The target is a protein from Sphingobacterium sp. JB170 annotated as "cAMP-binding proteins-catabolite gene activator and regulatory subunit of cAMP-dependent protein kinases".

Target sequence: MTDADLCKLVNAHVKKVFKKGDVLLTEGQISDSYYILEEGVVRSFIYDYQGNDISTDFFCNDDLVIEVASFFHHIPTQEHVVCLTDCILWEIKFDAFQNLFETIPALTEWGRNWMAFQLLLTKRRTLNIISLSAIDRYKLLLEEKPQILQRAPLKHVASYLGITDTSLSRIRKELVGK

Starting minibinder: MSEELEEALRILEVFIRVLAKEIRQNIDRGSRDERDSERLEGRGKSLFSFLRSLIFLYIKIKKQ

Modelled complex:
Amino acid sequence: MTDADLCKLVNAHVKKVFKKGDVLLTEGQISDSYYILEEGVVRSFIYDYQGNDISTDFFCNDDLVIEVASFFHHIPTQEHVVCLTDCILWEIKFDAFQNLFETIPALTEWGRNWMAFQLLLTKRRTLNIISLSAIDRYKLLLEEKPQILQRAPLKHVASYLGITDTSLSRIRKELVGK
Amino acid sequence: MSEELEEALRILEVFIRVLAKEIRQNIDRGSRDERDSERLEGRGKSLFSFLRSLIFLYIKIKKQ
């Protein structure tokens, strides 16, 4: 990978500063960007059949913030994406990304590995919802995304785990006695 | 150091952390699944090469 290729990659990203509550993507929009999260917490969510806000994912430092279906296929997203804290994000537009992806083999290989790993995580999450208890799902979240448990509102963590605020509070007290 | 160079170093730093996180996650996964260790090791080698290129560019810019 040449220094010129690396410079192209760097220069394609634009720093964006967002405030807590700022919306990155709204249901029905087509996503033309993804972001690298330098600092902050971002949440994706949907409204279920009954109109309840259900967290679908959380993003923290050093994560990619992307709604994959809309970004790659240019279809309206089903999700909302919002900043839970003040955020520093580095935005890259689809056309800039696509050009780099097609012309820089190391970036192509990174993208393939990242997508494969995301698919594995998504399938694992689906299986865990079916096969594990709420306590075990909480333990996995604590292991994999400890910053989310520290920085996200309990109600949004609870919906992500498929449980109530009351159940989450009880589980947290039971595991740490705190 | 100019503002443009500071921004370049910042996004490189973030990219380095993103890639390092991905590599750690792949290594942890490989440790738990013996059947996939050979394939994951090969994928990790490509990611290490990419990470090294990013770190080398970071050092070059910082020397300016």

All structures and effects on binding described here are computed predictions, not measurements.

Round 1. Does S53D, in the binder's second helix, compromise binding?

Result: No, it is predicted to strengthen it. Serine only grazes the target's M1 and L6, whereas aspartate accepts a hydrogen bond from the backbone of M1. Securing the start of the target chain seems to outweigh two losses, as binder R43 leaves target N113 and binder L47 leaves target W110. This variant becomes the current lead.

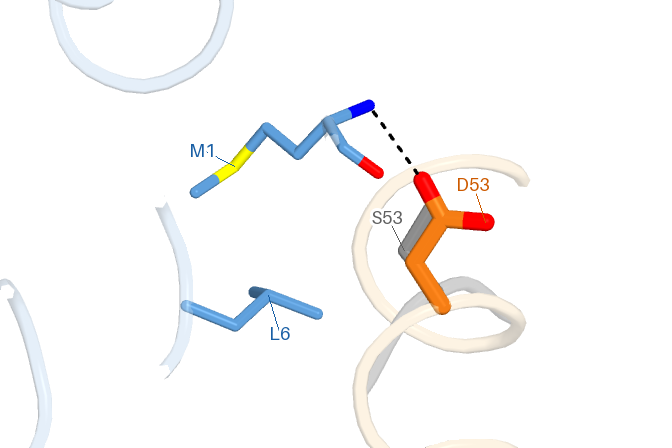
S53D beside target M1 and L6, with the old side chain gray, the new one orange and target residues blue. Only one of the repeated predictions is pictured each time, with dashes for its possible hydrogen bonds; the text counts only contacts that most of the models share.

Round 2. Suppose D53Y is present. Does the design become a poorer binder?

Result: Yes, a far poorer one in the prediction. The complex can no longer be modelled with confidence, so tyrosine's contacts are unknown. A bulky ring probably cannot reproduce the short reach of aspartate to the target's M1 backbone. D53 stays.

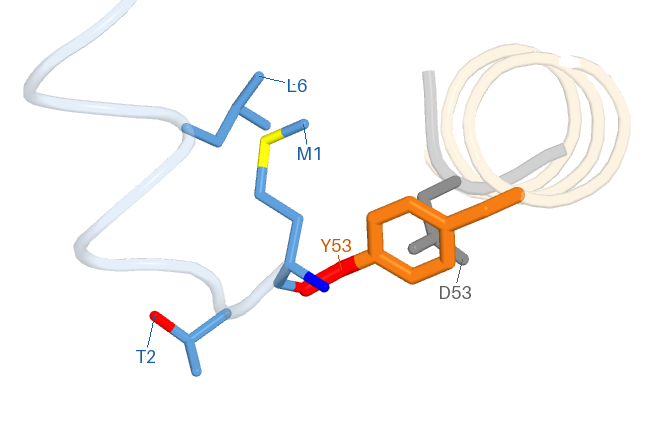
D53Y with target M1, T2 and L6.

Round 3. Is complex formation favored or disfavored by R10I, in the binder's first helix?

Result: Disfavored, the model predicts. Arginine lies against target E38 and W90 and forms a salt bridge with E38, although it also sits near the positive K15. Isoleucine keeps only W90, while binder R43 regains target N113. Losing the salt bridge may cost more than relieving the repulsion saves. R10 stays.

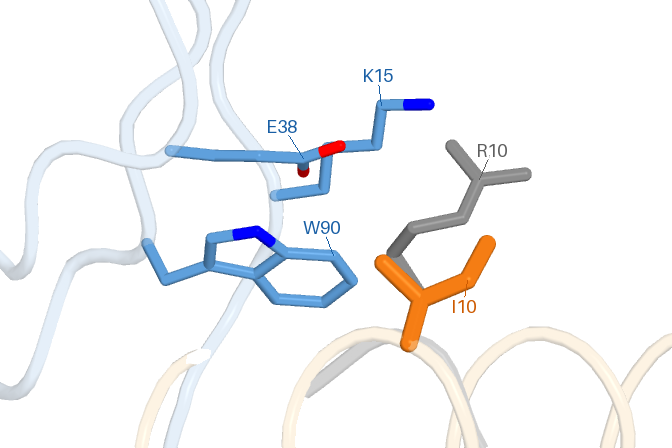
R10I with target K15, E38 and W90.

Round 4. With E22D + D53E, would the binder hold the target more firmly?

Result: No, less firmly, according to the prediction. In the first helix, the shortened D22 keeps its hydrogen bond to target W110. The lengthened E53 rests against target M1 but loses the backbone hydrogen bond. Binder F15 and L47 gain contact with target W110, and binder R43 with N113, but the bridge from binder R10 to target E38 and the contact of binder L57 with target D3 disappear. Side-chain length may matter at position 53, though the two mutations cannot be judged separately. Neither is kept.

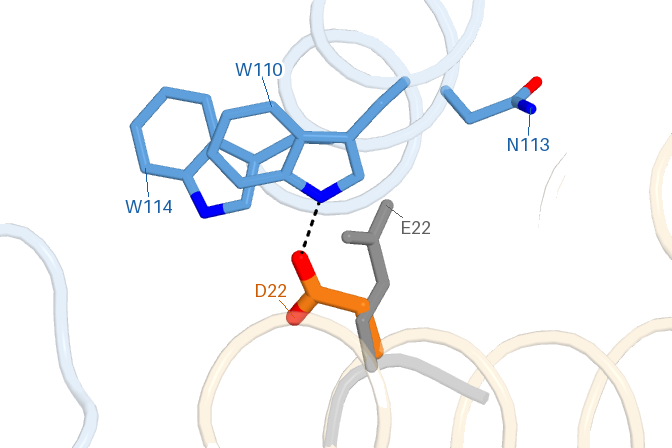
E22D with target W110, N113 and W114.

Round 5. Does L19A + E22K compromise binding?

Result: Yes, predicted binding suffers. Binder L19 covers part of target W110, and alanine is too short to keep a steady contact. K22 lies along target W114 and F117 but cannot accept a hydrogen bond from the W110 ring as glutamate can. Binder F50 also loses target L107. Both mutations withdraw from W110, a plausible cause of the decline, and the current lead is unchanged.

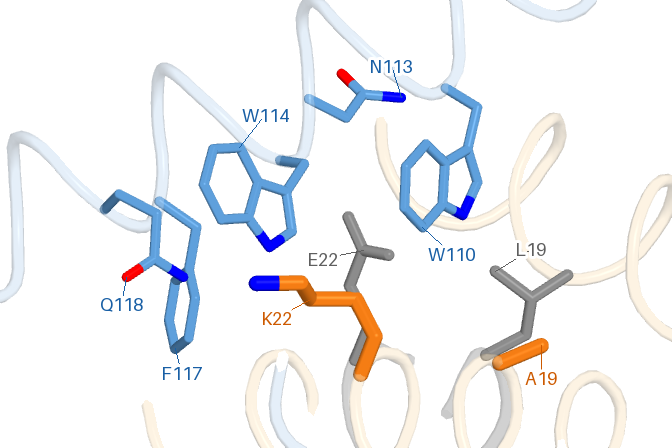
L19A + E22K with target W110, N113, W114, F117 and Q118.

Round 6. Suppose the binder carries E22Q. Is it a poorer binder?

Result: No, it is expected to be about as good as before. Glutamine preserves the hydrogen bond to target W110 and adds contact with W114, while binder L47 settles against target W110 and N113. The negative charge appears dispensable when a similarly sized side chain supplies the bond. With no clear gain, E22 stays.

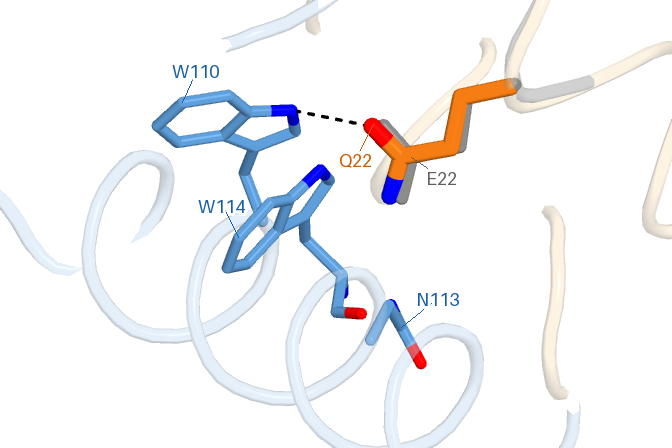
E22Q with target W110, N113 and W114.

Round 7. Is complex formation favored or disfavored by S46D + L47Y, in the second helix?

Result: The prediction is that it is disfavored. Binder S46 only skims target E109 and N113, and binder L47 only skims W110 and N113. Tyrosine makes fuller contact with the latter pair, and binder E22 also nestles against W110, but D46 brings a negative charge close to target E109. Repulsion could explain the outcome, although the tyrosine may contribute too. Both are dropped.

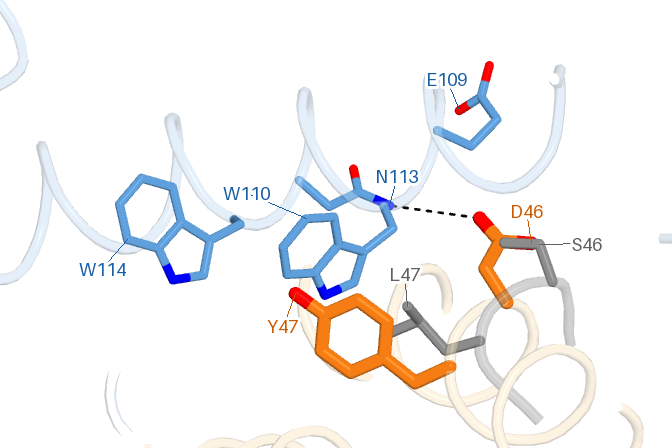
S46D + L47Y with target E109, W110, N113 and W114.

Round 8. Would L57Y, farther along the second helix, give a firmer hold on the target?

Result: Yes, the modelled hold is firmer. Leucine touches D3 and L6 on the target's first helix, and tyrosine keeps both while extending to C7. Binder F15 also gains contact with target W110, and binder K60 with target D3. The broad ring probably covers this helix surface more completely. Y57 joins D53 in the current lead.

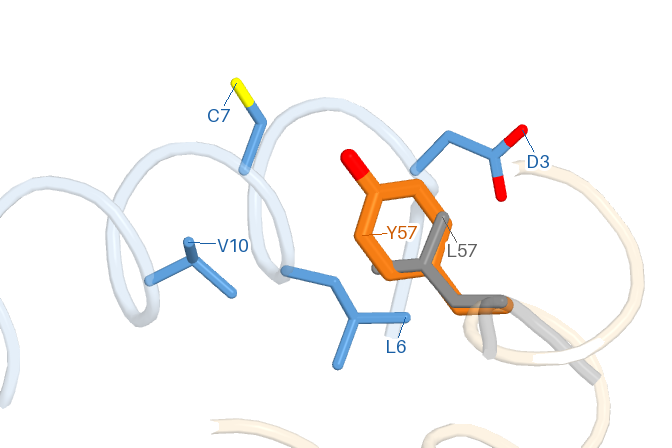
L57Y with target D3, L6, C7 and V10.

Round 9. Does E7R, early in the first helix, compromise binding?

Result: No, predicted binding is essentially unchanged. Both side chains lie against target W90. Arginine adds hydrogen bonds to target N11 and to the backbone of V10 and H13, yet these bring no clear benefit, and the contacts do not explain why. The current lead keeps E7.

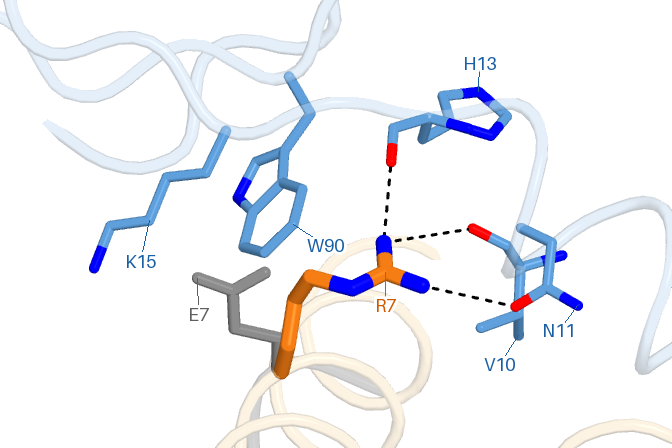
E7R with target V10, N11, H13, K15 and W90.

Round 10. Suppose K60R is made near the end of the second helix. Does the design become a poorer binder?

Result: No, it is computed to bind about as well. Arginine keeps the salt bridge to target D3 but gives up lysine's additional packing against it. Either positive side chain seems adequate, and K60 stays.

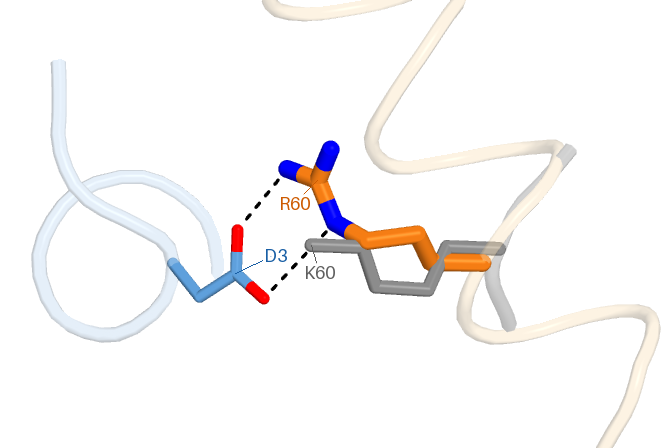
K60R with target D3.

Round 11. Is complex formation favored or disfavored by E7R + L12M + R17Q + F50N?

Result: Strongly disfavored in the prediction, which finds no reliable arrangement of the two chains. In the current lead, binder E7 touches target W90, binder L12 touches target V10, and binder R17 forms a salt bridge with target D62. Binder F50 sits among target M1, L9, L107 and W110. Putting a small polar asparagine into that hydrophobic cluster is a likely culprit, as is removing the charge at 17, but only E7R has been tested alone, and it was tolerated. The set is discarded.

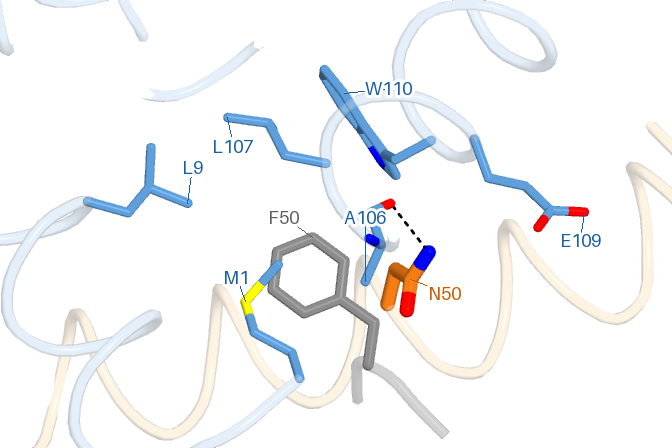
F50N with target M1, L9, A106, L107, E109 and W110.

Round 12. With E7R + I11L + R43Q + S46I, would the binder grip more firmly?

Result: Yes, a firmer grip is predicted. R7 stays against target W90 and hydrogen bonds to the H13 backbone. L11 keeps isoleucine's partners, target V10, H13 and W90. In the second helix, two glancing contacts become closer: Q43 meets target N113, and I46 meets target E109 without bringing a like charge. Binder V14 loses target I36. Since E7R alone made little difference, the gain probably involves the other mutations, but none can be singled out. All four enter the current lead.

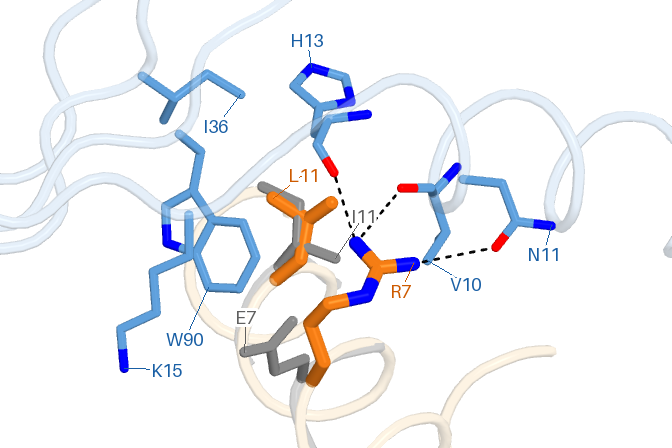
E7R + I11L with target V10, N11, H13, K15, I36 and W90.

Round 13. Does F15Q + E22D compromise binding?

Result: Yes, severely, in the model, and no trustworthy complex emerges. Binder F15 fills a largely nonpolar site formed by target L9, H13, I36 and W110, while binder E22 touches and hydrogen bonds to W110. D22 retained that bond in round 4, so suspicion falls mainly on replacing the aromatic ring with a polar amide, though this remains an inference. F15 and E22 stay.

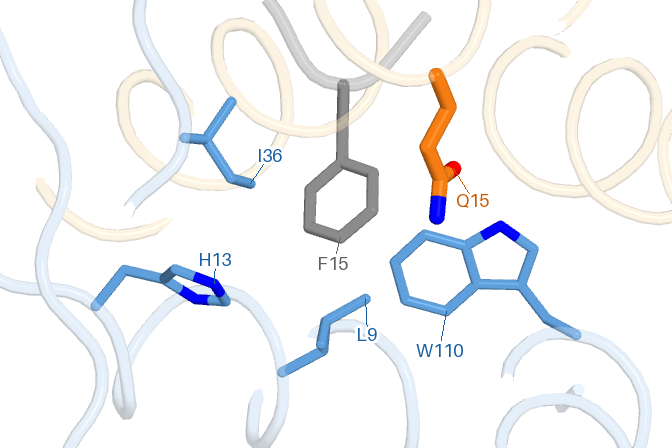
F15Q, with the variant laid onto the earlier design's pose, beside target L9, H13, I36 and W110.

Round 14. Suppose I46M + F56R are present. Does the design become a poorer binder?

Result: No, a better one, by prediction. Isoleucine touches only target E109, whereas the longer, flexible methionine also reaches W110 and N113. Binder F56 has no lasting contact with the target, but arginine forms a salt bridge with target D3 and a hydrogen bond to the M1 backbone. Either mutation or both could supply the gain, and both go into the current lead.

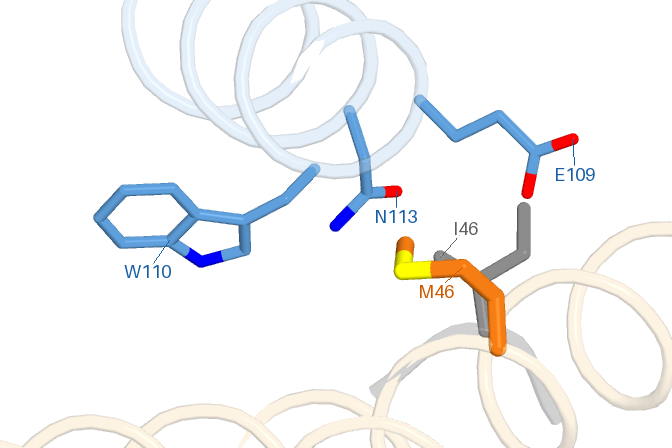
I46M with target E109, W110 and N113.

Round 15. Is complex formation favored or disfavored by R10A?

Result: Neither, as far as the prediction can tell. Alanine keeps contact with target W90, loses E38 and removes the positive charge near target K15. Unlike in round 3, the arginine being replaced has no salt bridge to E38, which may explain why alanine is tolerated where isoleucine was not. The two were tested in different leads, however, so the comparison is uncertain. R10 stays.

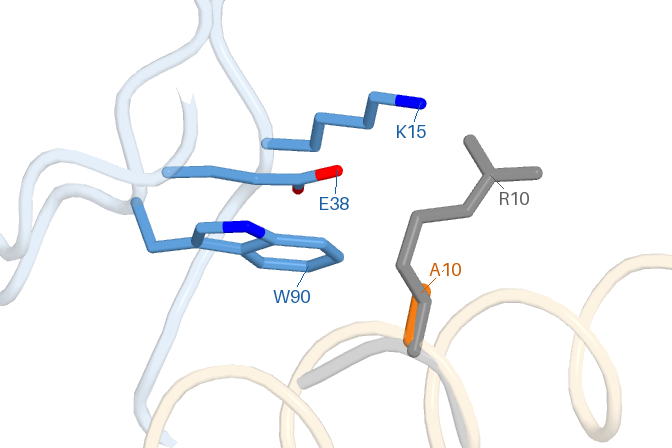
R10A with target K15, E38 and W90.

The best design overall comes from round 14 and carries E7R + I11L + R43Q + I46M + S53D + F56R + L57Y, with M46 replacing the original serine by way of isoleucine. Its interface is modelled with confidence, and its predicted binding is far better than that of the starting design.

Final minibinder: MSEELERALRLLEVFIRVLAKEIRQNIDRGSRDERDSERLEGQGKMLFSFLRDLIRYYIKIKKQ

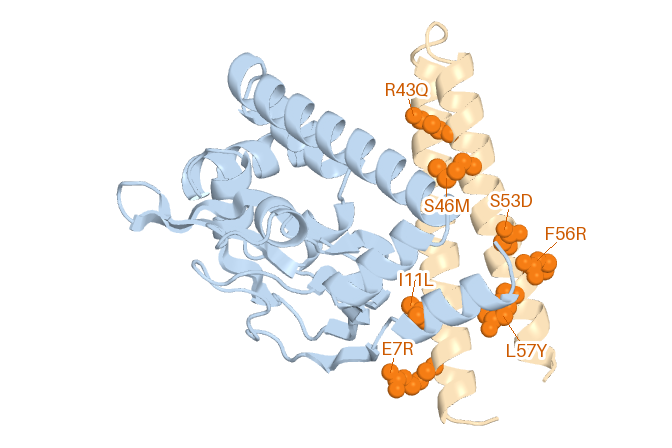
The final complex, with the target pale blue, the binder pale orange and the side chains that differ from the start shown as orange spheres.

The predictions favor a hydrophobic center built around target W110, with binder F15, L19 and F50 against it and a hydrogen-bond acceptor, glutamate or glutamine, at binder position 22. Binder L11 extends the nonpolar surface toward target V10, H13 and W90. Near target E109 and N113, the best design uses uncharged side chains, Q43 and M46. At the start of the target chain, the predictions favor a short aspartate at binder position 53 for the M1 backbone, tyrosine at 57 over L6 and C7, and positive side chains at 56 and 60 facing D3. Binder R17 and K21 pair with target D62 and D63, although neither has been tested alone.

The predictions argue against tyrosine at binder position 53 and, in the lead where it was tried, isoleucine at 10. More tentatively, because the mutations came in groups, they argue against polar replacements for F15 or F50, a negative charge beside target E109, and changes that uncover target W110.